# Changing a minibinder against an LprI-like protein

The target is the lysozyme inhibitor LprI-like N-terminal domain-containing protein from Pseudomonadota.

Target sequence: MKTNVLHQVAAGFVFAAMCTQTALAGTTAETLYKQCAAKETNAEQRECYPAAVRQSEVELVAAEKKARAAMVDLERESEGSRSLQPVMAFDKAERAYRAFRTAESNRVVASYGSGNGGGLASYKATIEMNLTRIKQLQGESGGR

Starting binder: QNEEERLTELYREAMERLQKAQEKGTMSEAELERMFQAAMRLSAQEPTEETAEMMRELLRLLQ

The predicted pose of the binder on its target:
Amino acid sequence: MKTNVLHQVAAGFVFAAMCTQTALAGTTAETLYKQCAAKETNAEQRECYPAAVRQSEVELVAAEKKARAAMVDLERESEGSRSLQPVMAFDKAERAYRAFRTAESNRVVASYGSGNGGGLASYKATIEMNLTRIKQLQGESGGR
Amino acid sequence: QNEEERLTELYREAMERLQKAQEKGTMSEAELERMFQAAMRLSAQEPTEETAEMMRELLRLLQ
């Protein structure tokens, strides 16, 4: 018996690739995150995750720039909207997010005590918080 | 003076330069990581003149 599921899986994925690949400009943080998680050893994961963290931060900053521009536009639409200061509220919220992220990453490291898993766990927590924040800023979970 | 907005703008510019350096491969992996971490750390701090100057110095190193 030499049949395996590999040829079946390959046939199933070919038809899905055409249009979405022409739109891609580079590797996303989510893709890098999954690639790092698939590494076989903790040492390989530690070498892999920093690039995923960096990419997640790049994507977060881009999402913040776009979301902030919408708040600038909102202030231009009416005096009532401007009086609620949506741009200032946005900037304060994003700095508070970054401060929380730092504290939570530190909490995660500390929760491992003298063990050697805290660094990996901290990378993962940072990436996941950034990906979640990106979705919130883009409004994917509830419409916008 | 709007120190919150100033720090945000400086951070955004630092991240743009770091992204370009990463894409071009002009920095070693270790230096790239060190610079990203420095920028992220500064961006979470209180938006003071001192924090802004530290971010401006980071930007100069990214030329």
């Amino acid at each position: 018996m030499k049949t395996n599921v590999l040829h079946q899986v390959a046939a199933g994925f070919v038809f899905a690739a055409m249009c979405t690949q022409t739109a891609l400009a580079g590797t996303t943080a989510e893709t890098l995150y999954k690639q790092c998680a698939a590494k076989e050893t903790n040492a390989e994961q530690r070498e892999c995750y920093p690039a995923a963290v960096r990419q997640s931060e790049v994507e977060l900053v881009a999402a913040e720039k776009k979301a902030r521009a919408a708040m600038v536009d909102l202030e231009r639409e009416s005096e009532g909207s401007r009086s609620l200061q949506p741009v200032m509220a946005f900037d304060k919220a994003e700095r508070a997010y970054r401060a929380f992220r730092t504290a939570e990453s530190n909490r995660v490291v500390a929760s491992y005590g003298s063990g050697n898993g805290g660094g990996l766990a901290s990378y993962k927590a940072t990436i996941e918080m950034n990906l979640t924040r990106i979705k919130q800023l883009q409004g994917e979970s509830g419409g916008r | 003076q709007n120190e919150e907005e100033r720090l945000t703008e400086l951070y955004r510019e630092a991240m743009e330069r770091l992204q370009k350096a990463q894409e071009k491969g002009t920095m070693s992996e270790a230096e790239l990581e060190r610079m990203f971490q420095a920028a992220m750390r500064l961006s979470a701090q209180e938006p003071t003149e001192e924090t802004a100057e530290m971010m401006r110095e980071l930007l100069r190193l990214l030329q």

The structures and binding effects here are computed estimates that only experiments could confirm.

## Step 1: E33M

The E33M variant is predicted to bind the target better than the starting design. On binder helix 2, Glu33 forms a salt bridge with target Arg54. Met33 instead lies against the target's Pro50, Val53, Arg54 and Tyr123. A flexible, nonpolar side chain probably suits this largely hydrophobic patch better than a charged one. The variant becomes the running best.

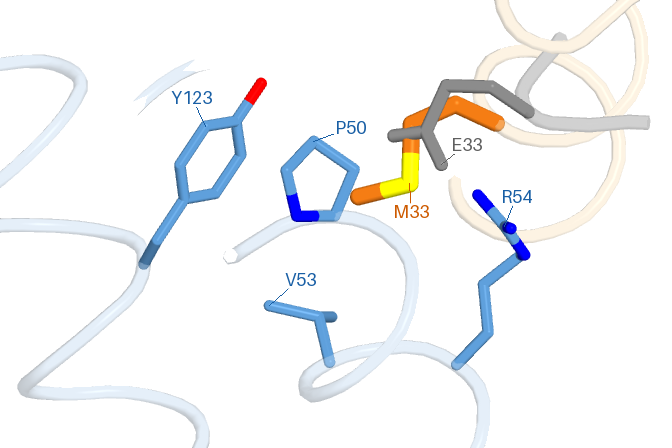
E33M beside target Pro50, Val53, Arg54 and Tyr123, with the old side chain gray, the new one orange and target residues blue. Each close-up shows one of several predicted models, with close polar atoms joined by dashes; only those that persist from model to model count as bonds in the text.

## Step 2: A44E

With A44E in place, predicted binding is much weaker than for the running best. Ala44, on helix 2, rests against target Arg98 and Ala99, whereas Glu44 hydrogen-bonds to target Thr102. Away from the change, the binder's Asn2, Glu4 and Thr8 lose contact with the target's Met88, Lys92 and Asp91, respectively. Those losses may outweigh the new bond, so the change is dropped.

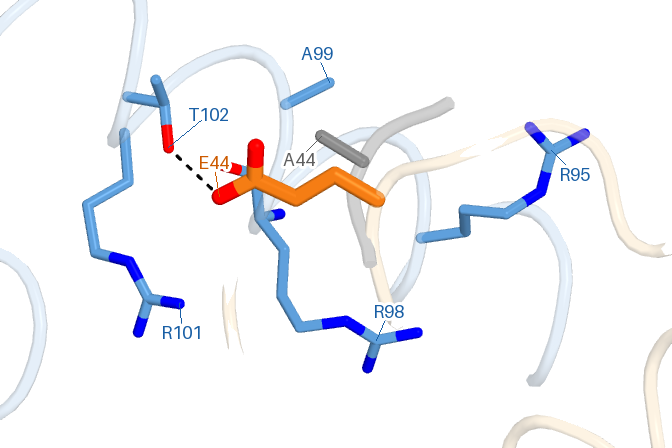
A44E with target Arg98, Ala99 and Thr102.

## Step 3: F36D

The F36D change badly hurts predicted binding. Phe36, on helix 2, covers target Arg54 and Val58. Asp36 makes a salt bridge with Arg54, but the binder shifts and its Glu4 ends up near the like-charged target Asp91. An ion pair seems a poor substitute for the ring's broad nonpolar surface, and Phe36 stays.

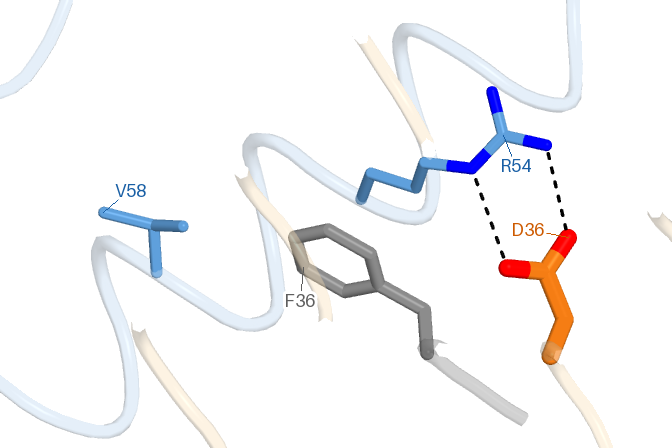
F36D with target Arg54 and Val58.

## Step 4: A44Y

I'd call A44Y a heavy loss for predicted binding. Tyr44 leans on target Thr102, giving up alanine's contacts with Arg98 and Ala99. Binder Asn2 and Glu4 again lose contacts around target Met88 and Lys92. In this design, a larger residue at 44 may disturb how helix 1 sits. The running best is unchanged.

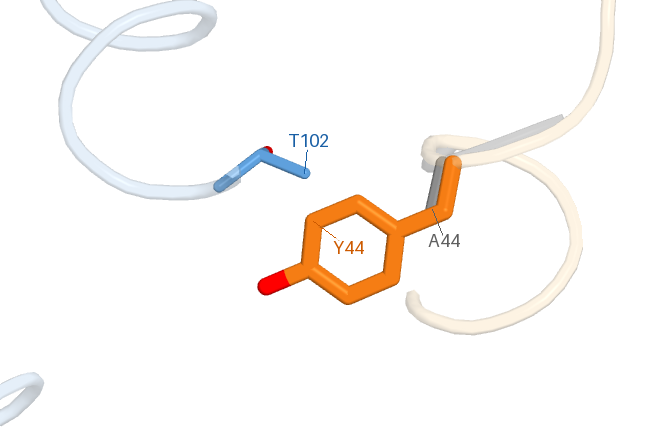
A44Y near target Thr102, with the old binder laid onto the new pose.

## Step 5: E4Y

Set against the running best, the E4Y variant is predicted to bind far more weakly. Glu4, early in helix 1, nestles among target Met88, Asp91, Lys92 and Arg95, forming a salt bridge with Arg95. Tyr4 touches only Asp91, and the binder shifts. Glutamate probably matters for both its charge and its fit, and it is retained.

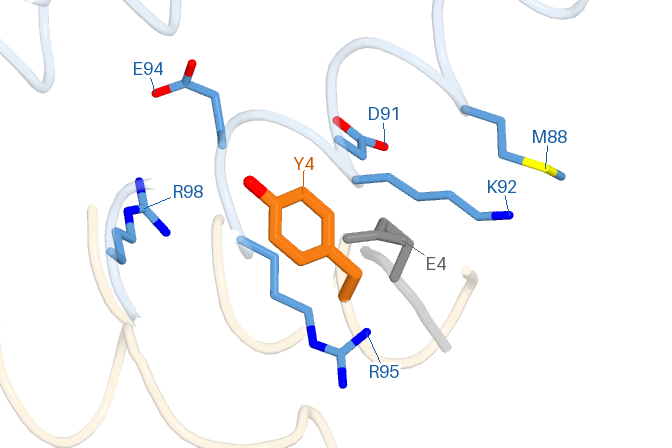
E4Y with target Met88, Asp91, Lys92 and Arg95.

## Step 6: E5D + M40F + Q45E + E46D

Checked in silico, E5D + M40F + Q45E + E46D looks like a major downgrade. In the running best, Glu5 on helix 1 pairs with target Arg68, Met40 on helix 2 touches target Glu57, and loop residues Gln45 and Glu46 graze target Arg95. The variant cannot be placed reliably on the target. Shorter acids or a bulky ring could be responsible, but their effects cannot be separated. None is kept.

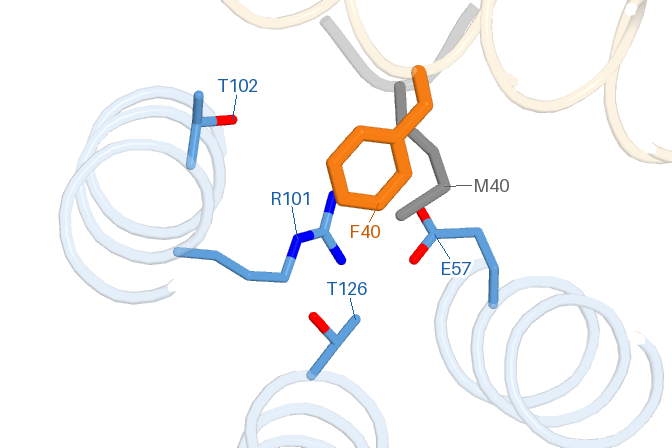
M40F with target Glu57, Arg101, Thr102 and Thr126.

## Step 7: M15R

The M15R variant is predicted to bind the target much worse. Met15, on helix 1, lies across target Glu57, Val58 and Val61. With arginine there, no trustworthy bound arrangement emerges. Although Glu57 offers an opposite charge, the valines probably make this a poor place to bury a charged group. The change is discarded.

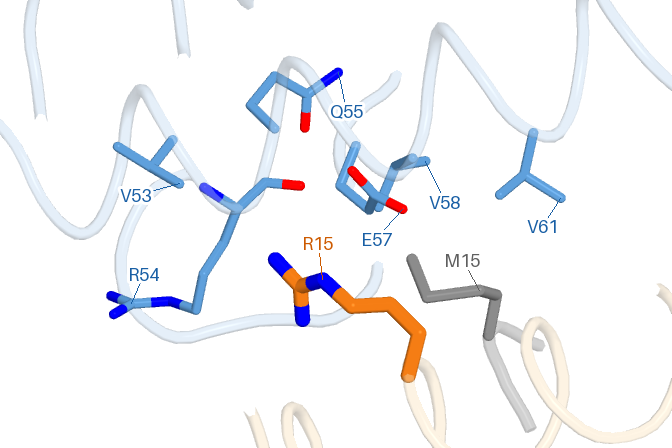
M15R with target Glu57, Val58 and Val61.

## Step 8: R12L

With R12L in place, predicted binding is stronger than for the running best. Both side chains at this helix 1 position touch target Lys65, but leucine does so without a positive charge, which plausibly relieves repulsion. Binder Glu5 also gains contact with target Val87 and a hydrogen bond to the Met88 backbone, though it nears the like-charged Glu75. Leu12 joins Met33 in the running best.

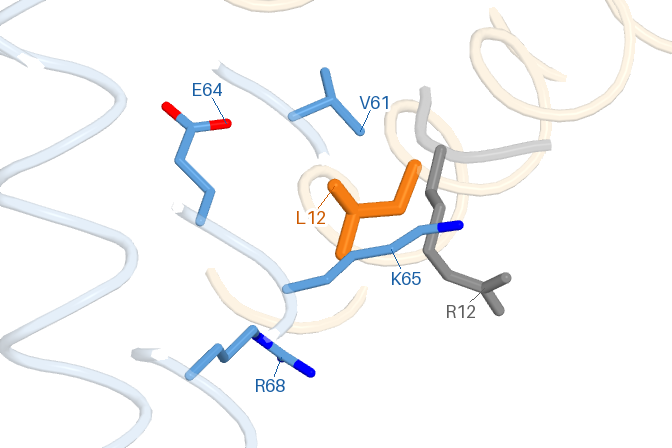
R12L with target Val61, Glu64, Lys65 and Arg68.

## Step 9: E46D

The E46D change hurts predicted binding severely. In the current running best, loop residue Glu46 forms a salt bridge with target Arg95. Aspartate has the same charge but is one methylene shorter, and scarcely reaches it. Binder Tyr11 and Met15 also lose their contacts with target Glu57, so the cost may extend beyond the loop. Glu46 stays.

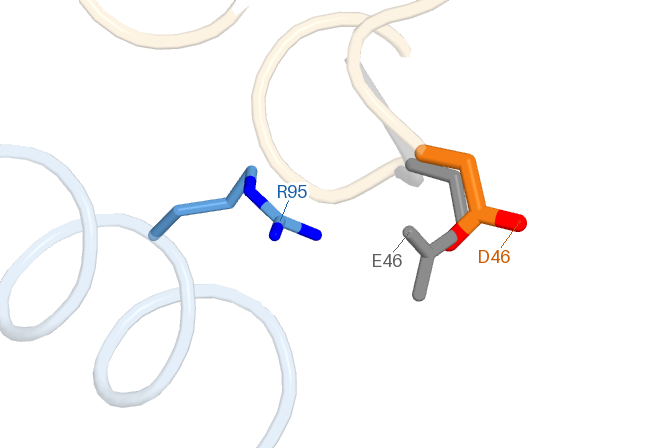
E46D with target Arg95.

## Step 10: S43A

I'd call S43A neutral for predicted binding. Ser43, on helix 2, touches target Arg98 and hydrogen-bonds to it. Ala43 keeps the contact without the bonding. Those bonds apparently add little, perhaps because water can satisfy the same groups. The running best keeps serine.

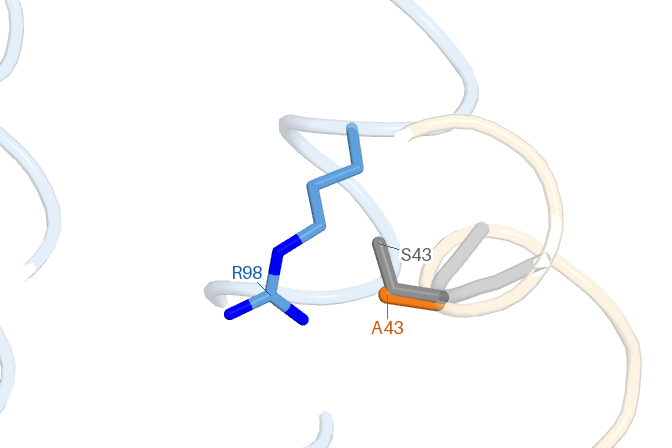
S43A with target Arg98.

## Step 11: L12Y + M15I + Q22E + A44E

Compared with the running best, the L12Y + M15I + Q22E + A44E variant is predicted to bind more tightly. On helix 1, Tyr12 keeps leucine's contact with target Lys65, extends to Val61 and hydrogen-bonds to Glu64. Ile15 keeps the nonpolar contacts with target Val58 and Val61 while leaving Glu57. Glu22 replaces glutamine's hydrogen bond to target Arg54 with a salt bridge.

On helix 2, Glu44 bonds to target Thr102 and, unlike in step 2, preserves the contacts with Arg98 and Ala99. Its effect may therefore depend on the rest of the binder, or the other changes may offset its cost. The set wins despite losing the salt bridge from binder Glu46 to target Arg95. No single change can take the credit, and all four enter the running best.

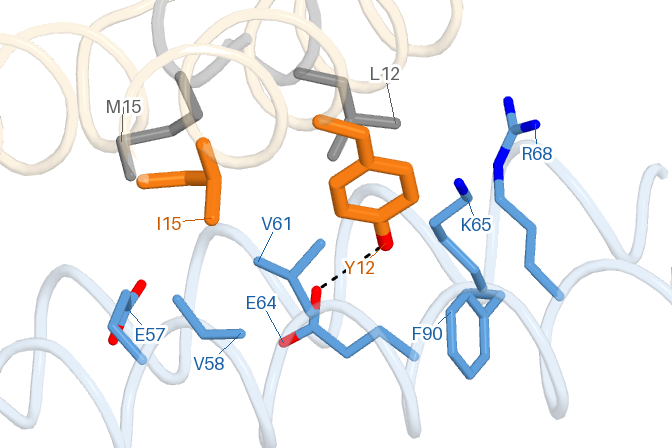
L12Y + M15I with target Glu57, Val58, Val61, Glu64 and Lys65.

## Step 12: I15T + E22M + F36S + P47L

In silico, I15T + E22M + F36S + P47L comes out as a steep downgrade. Ile15 and Phe36, which both touch target Val58, become small polar residues. Met22 cannot keep the salt bridge to target Arg54, and leucine replaces the loop proline that rests on target Arg95. No dependable complex is predicted. Lost nonpolar surface is a plausible cause, though not an isolated one, and the set is dropped.

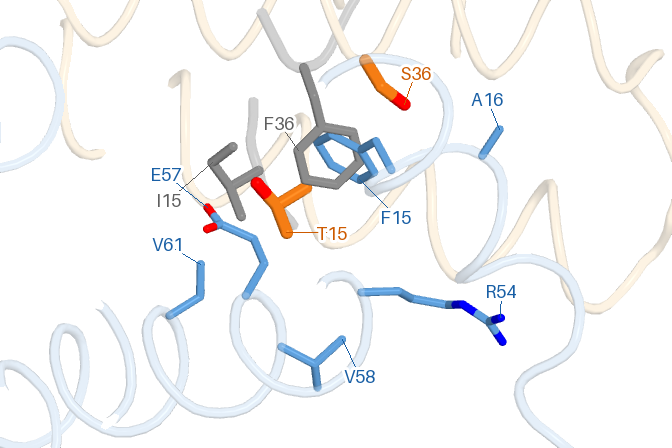
I15T + F36S with target Arg54, Glu57, Val58 and Val61.

## Step 13: E5Q + Y11D + L32Q + Q45Y

The E5Q + Y11D + L32Q + Q45Y variant is predicted to bind far worse. In the running best, Glu5 bonds to the target's Met88 backbone, while Tyr11 on helix 1 bonds to target Glu57 and leans on Arg98. Leu32 on helix 2 touches target Arg54, and Gln45 brushes Arg95. The variant's placement is too uncertain to read contacts from. Asp11 is one suspect, since it swaps a ring for an acid near the acidic Glu57. Nothing carries forward.

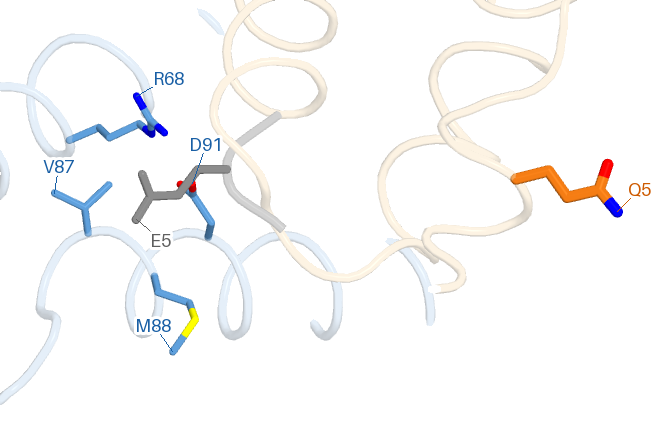
E5Q with target Arg68, Val87, Met88 and Asp91, the variant laid onto the earlier design's pose.

## Step 14: N2L + Y12K + F36N + M40H

With N2L + Y12K + F36N + M40H in place, predicted binding is much weaker than for the running best. Asn2, near the binder's N-terminus, originally touches target Met88, and Met40 touches target Glu57. Lys12 restores a positive charge where Tyr12 meets target Lys65, and Asn36 removes the ring beside target Val58. These last two echo steps 8 and 3, but without a reliable complex the blame stays shared. The set is rejected.

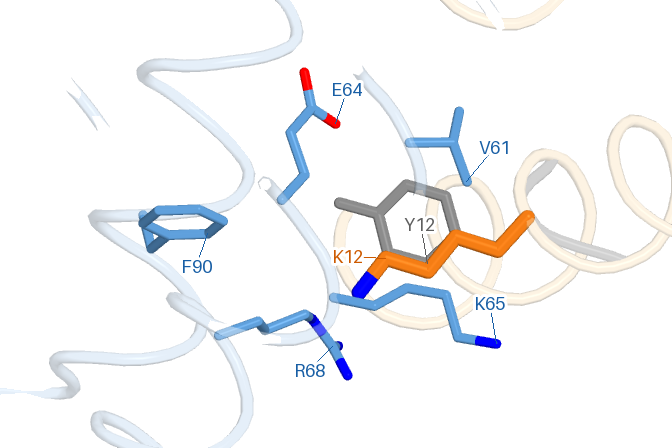
Y12K with target Val61, Glu64 and Lys65, the variant laid onto the earlier design's pose.

## Step 15: Y12H

The Y12H change is about neutral for predicted binding. Like tyrosine, His12 lies against target Val61, Glu64 and Lys65 and hydrogen-bonds to Glu64. Either polar ring appears able to do this job, and the running best keeps Tyr12.

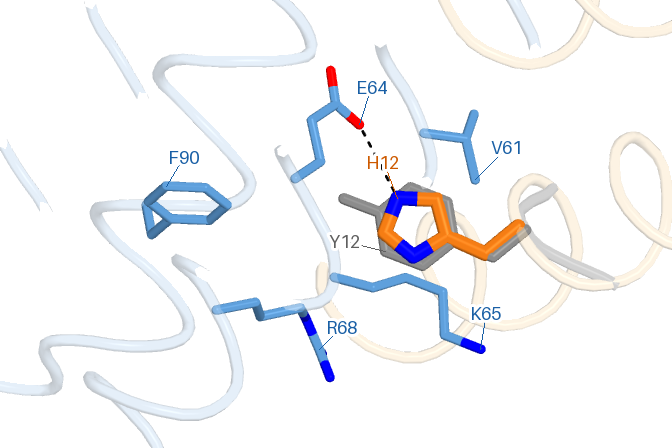
Y12H with target Val61, Glu64 and Lys65.

## Step 16: E4A + Y11F + E29I + E46H

I'd call E4A + Y11F + E29I + E46H a large setback for predicted binding. Ala4 cannot form a salt bridge with target Arg95, nor can Ile29, on helix 2, with target Arg54. Phe11 lacks the hydroxyl for bonding to target Glu57, and His46 removes an acid that skims Arg95. No convincing complex emerges. The combined loss of polar partners may explain this, and the changes are not adopted.

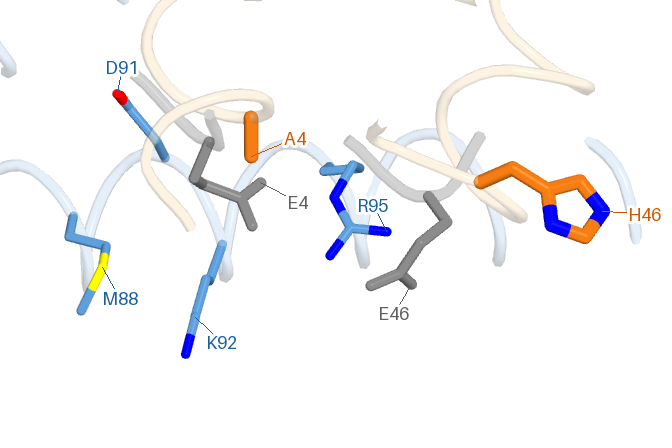
E4A + E46H with target Met88, Asp91, Lys92 and Arg95, the variant laid onto the earlier design's pose.

## The resulting design

The overall best comes from step 11 and differs from the start by R12Y + M15I + Q22E + E33M + A44E. It is predicted to bind far better than the starting design, with a confidently modelled interface.

Final binder: QNEEERLTELYYEAIERLQKAEEKGTMSEAELMRMFQAAMRLSEQEPTEETAEMMRELLRLLQ

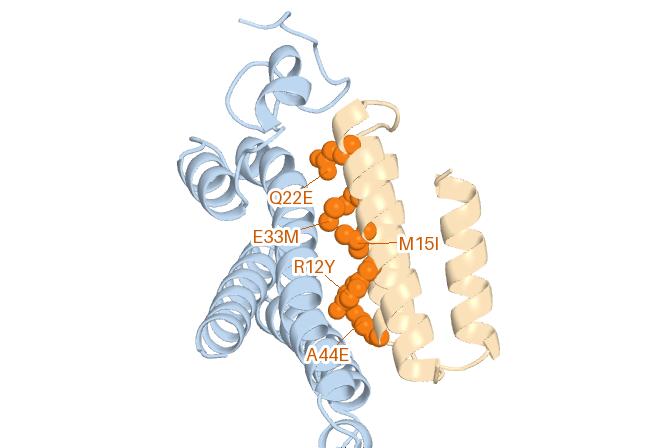
The whole final complex, with the target pale blue, the binder pale orange and side chains that differ from the start as orange spheres.

## What this target wants from a binder

The predictions favor nonpolar side chains along the target's Pro50 to Val61 stretch: methionine at binder position 33, phenylalanine at 36, and methionine or isoleucine at 15. At position 12, beside target Lys65, they favor an uncharged residue. Leucine improves on arginine, and tyrosine or histidine can also bond to target Glu64.

Around these contacts, the favored design meets target arginines with glutamates: Glu4 at Arg95, Glu9 at Arg68, and Glu22 and Glu29 at Arg54. Of these, only Glu4 is tested alone. Binder Tyr11 bridges target Glu57 and Arg98, though it too is changed only in groups, while the Ser43 hydroxyl appears dispensable.

The predictions argue against arginine at 15, aspartate at 36, tyrosine at 4 and shortening Glu46. Enlarging position 44 calls for caution, since tyrosine and glutamate both fare badly alone and glutamate succeeds only alongside other changes. A new salt bridge or hydrogen bond is not enough for a predicted gain when the surrounding fit suffers.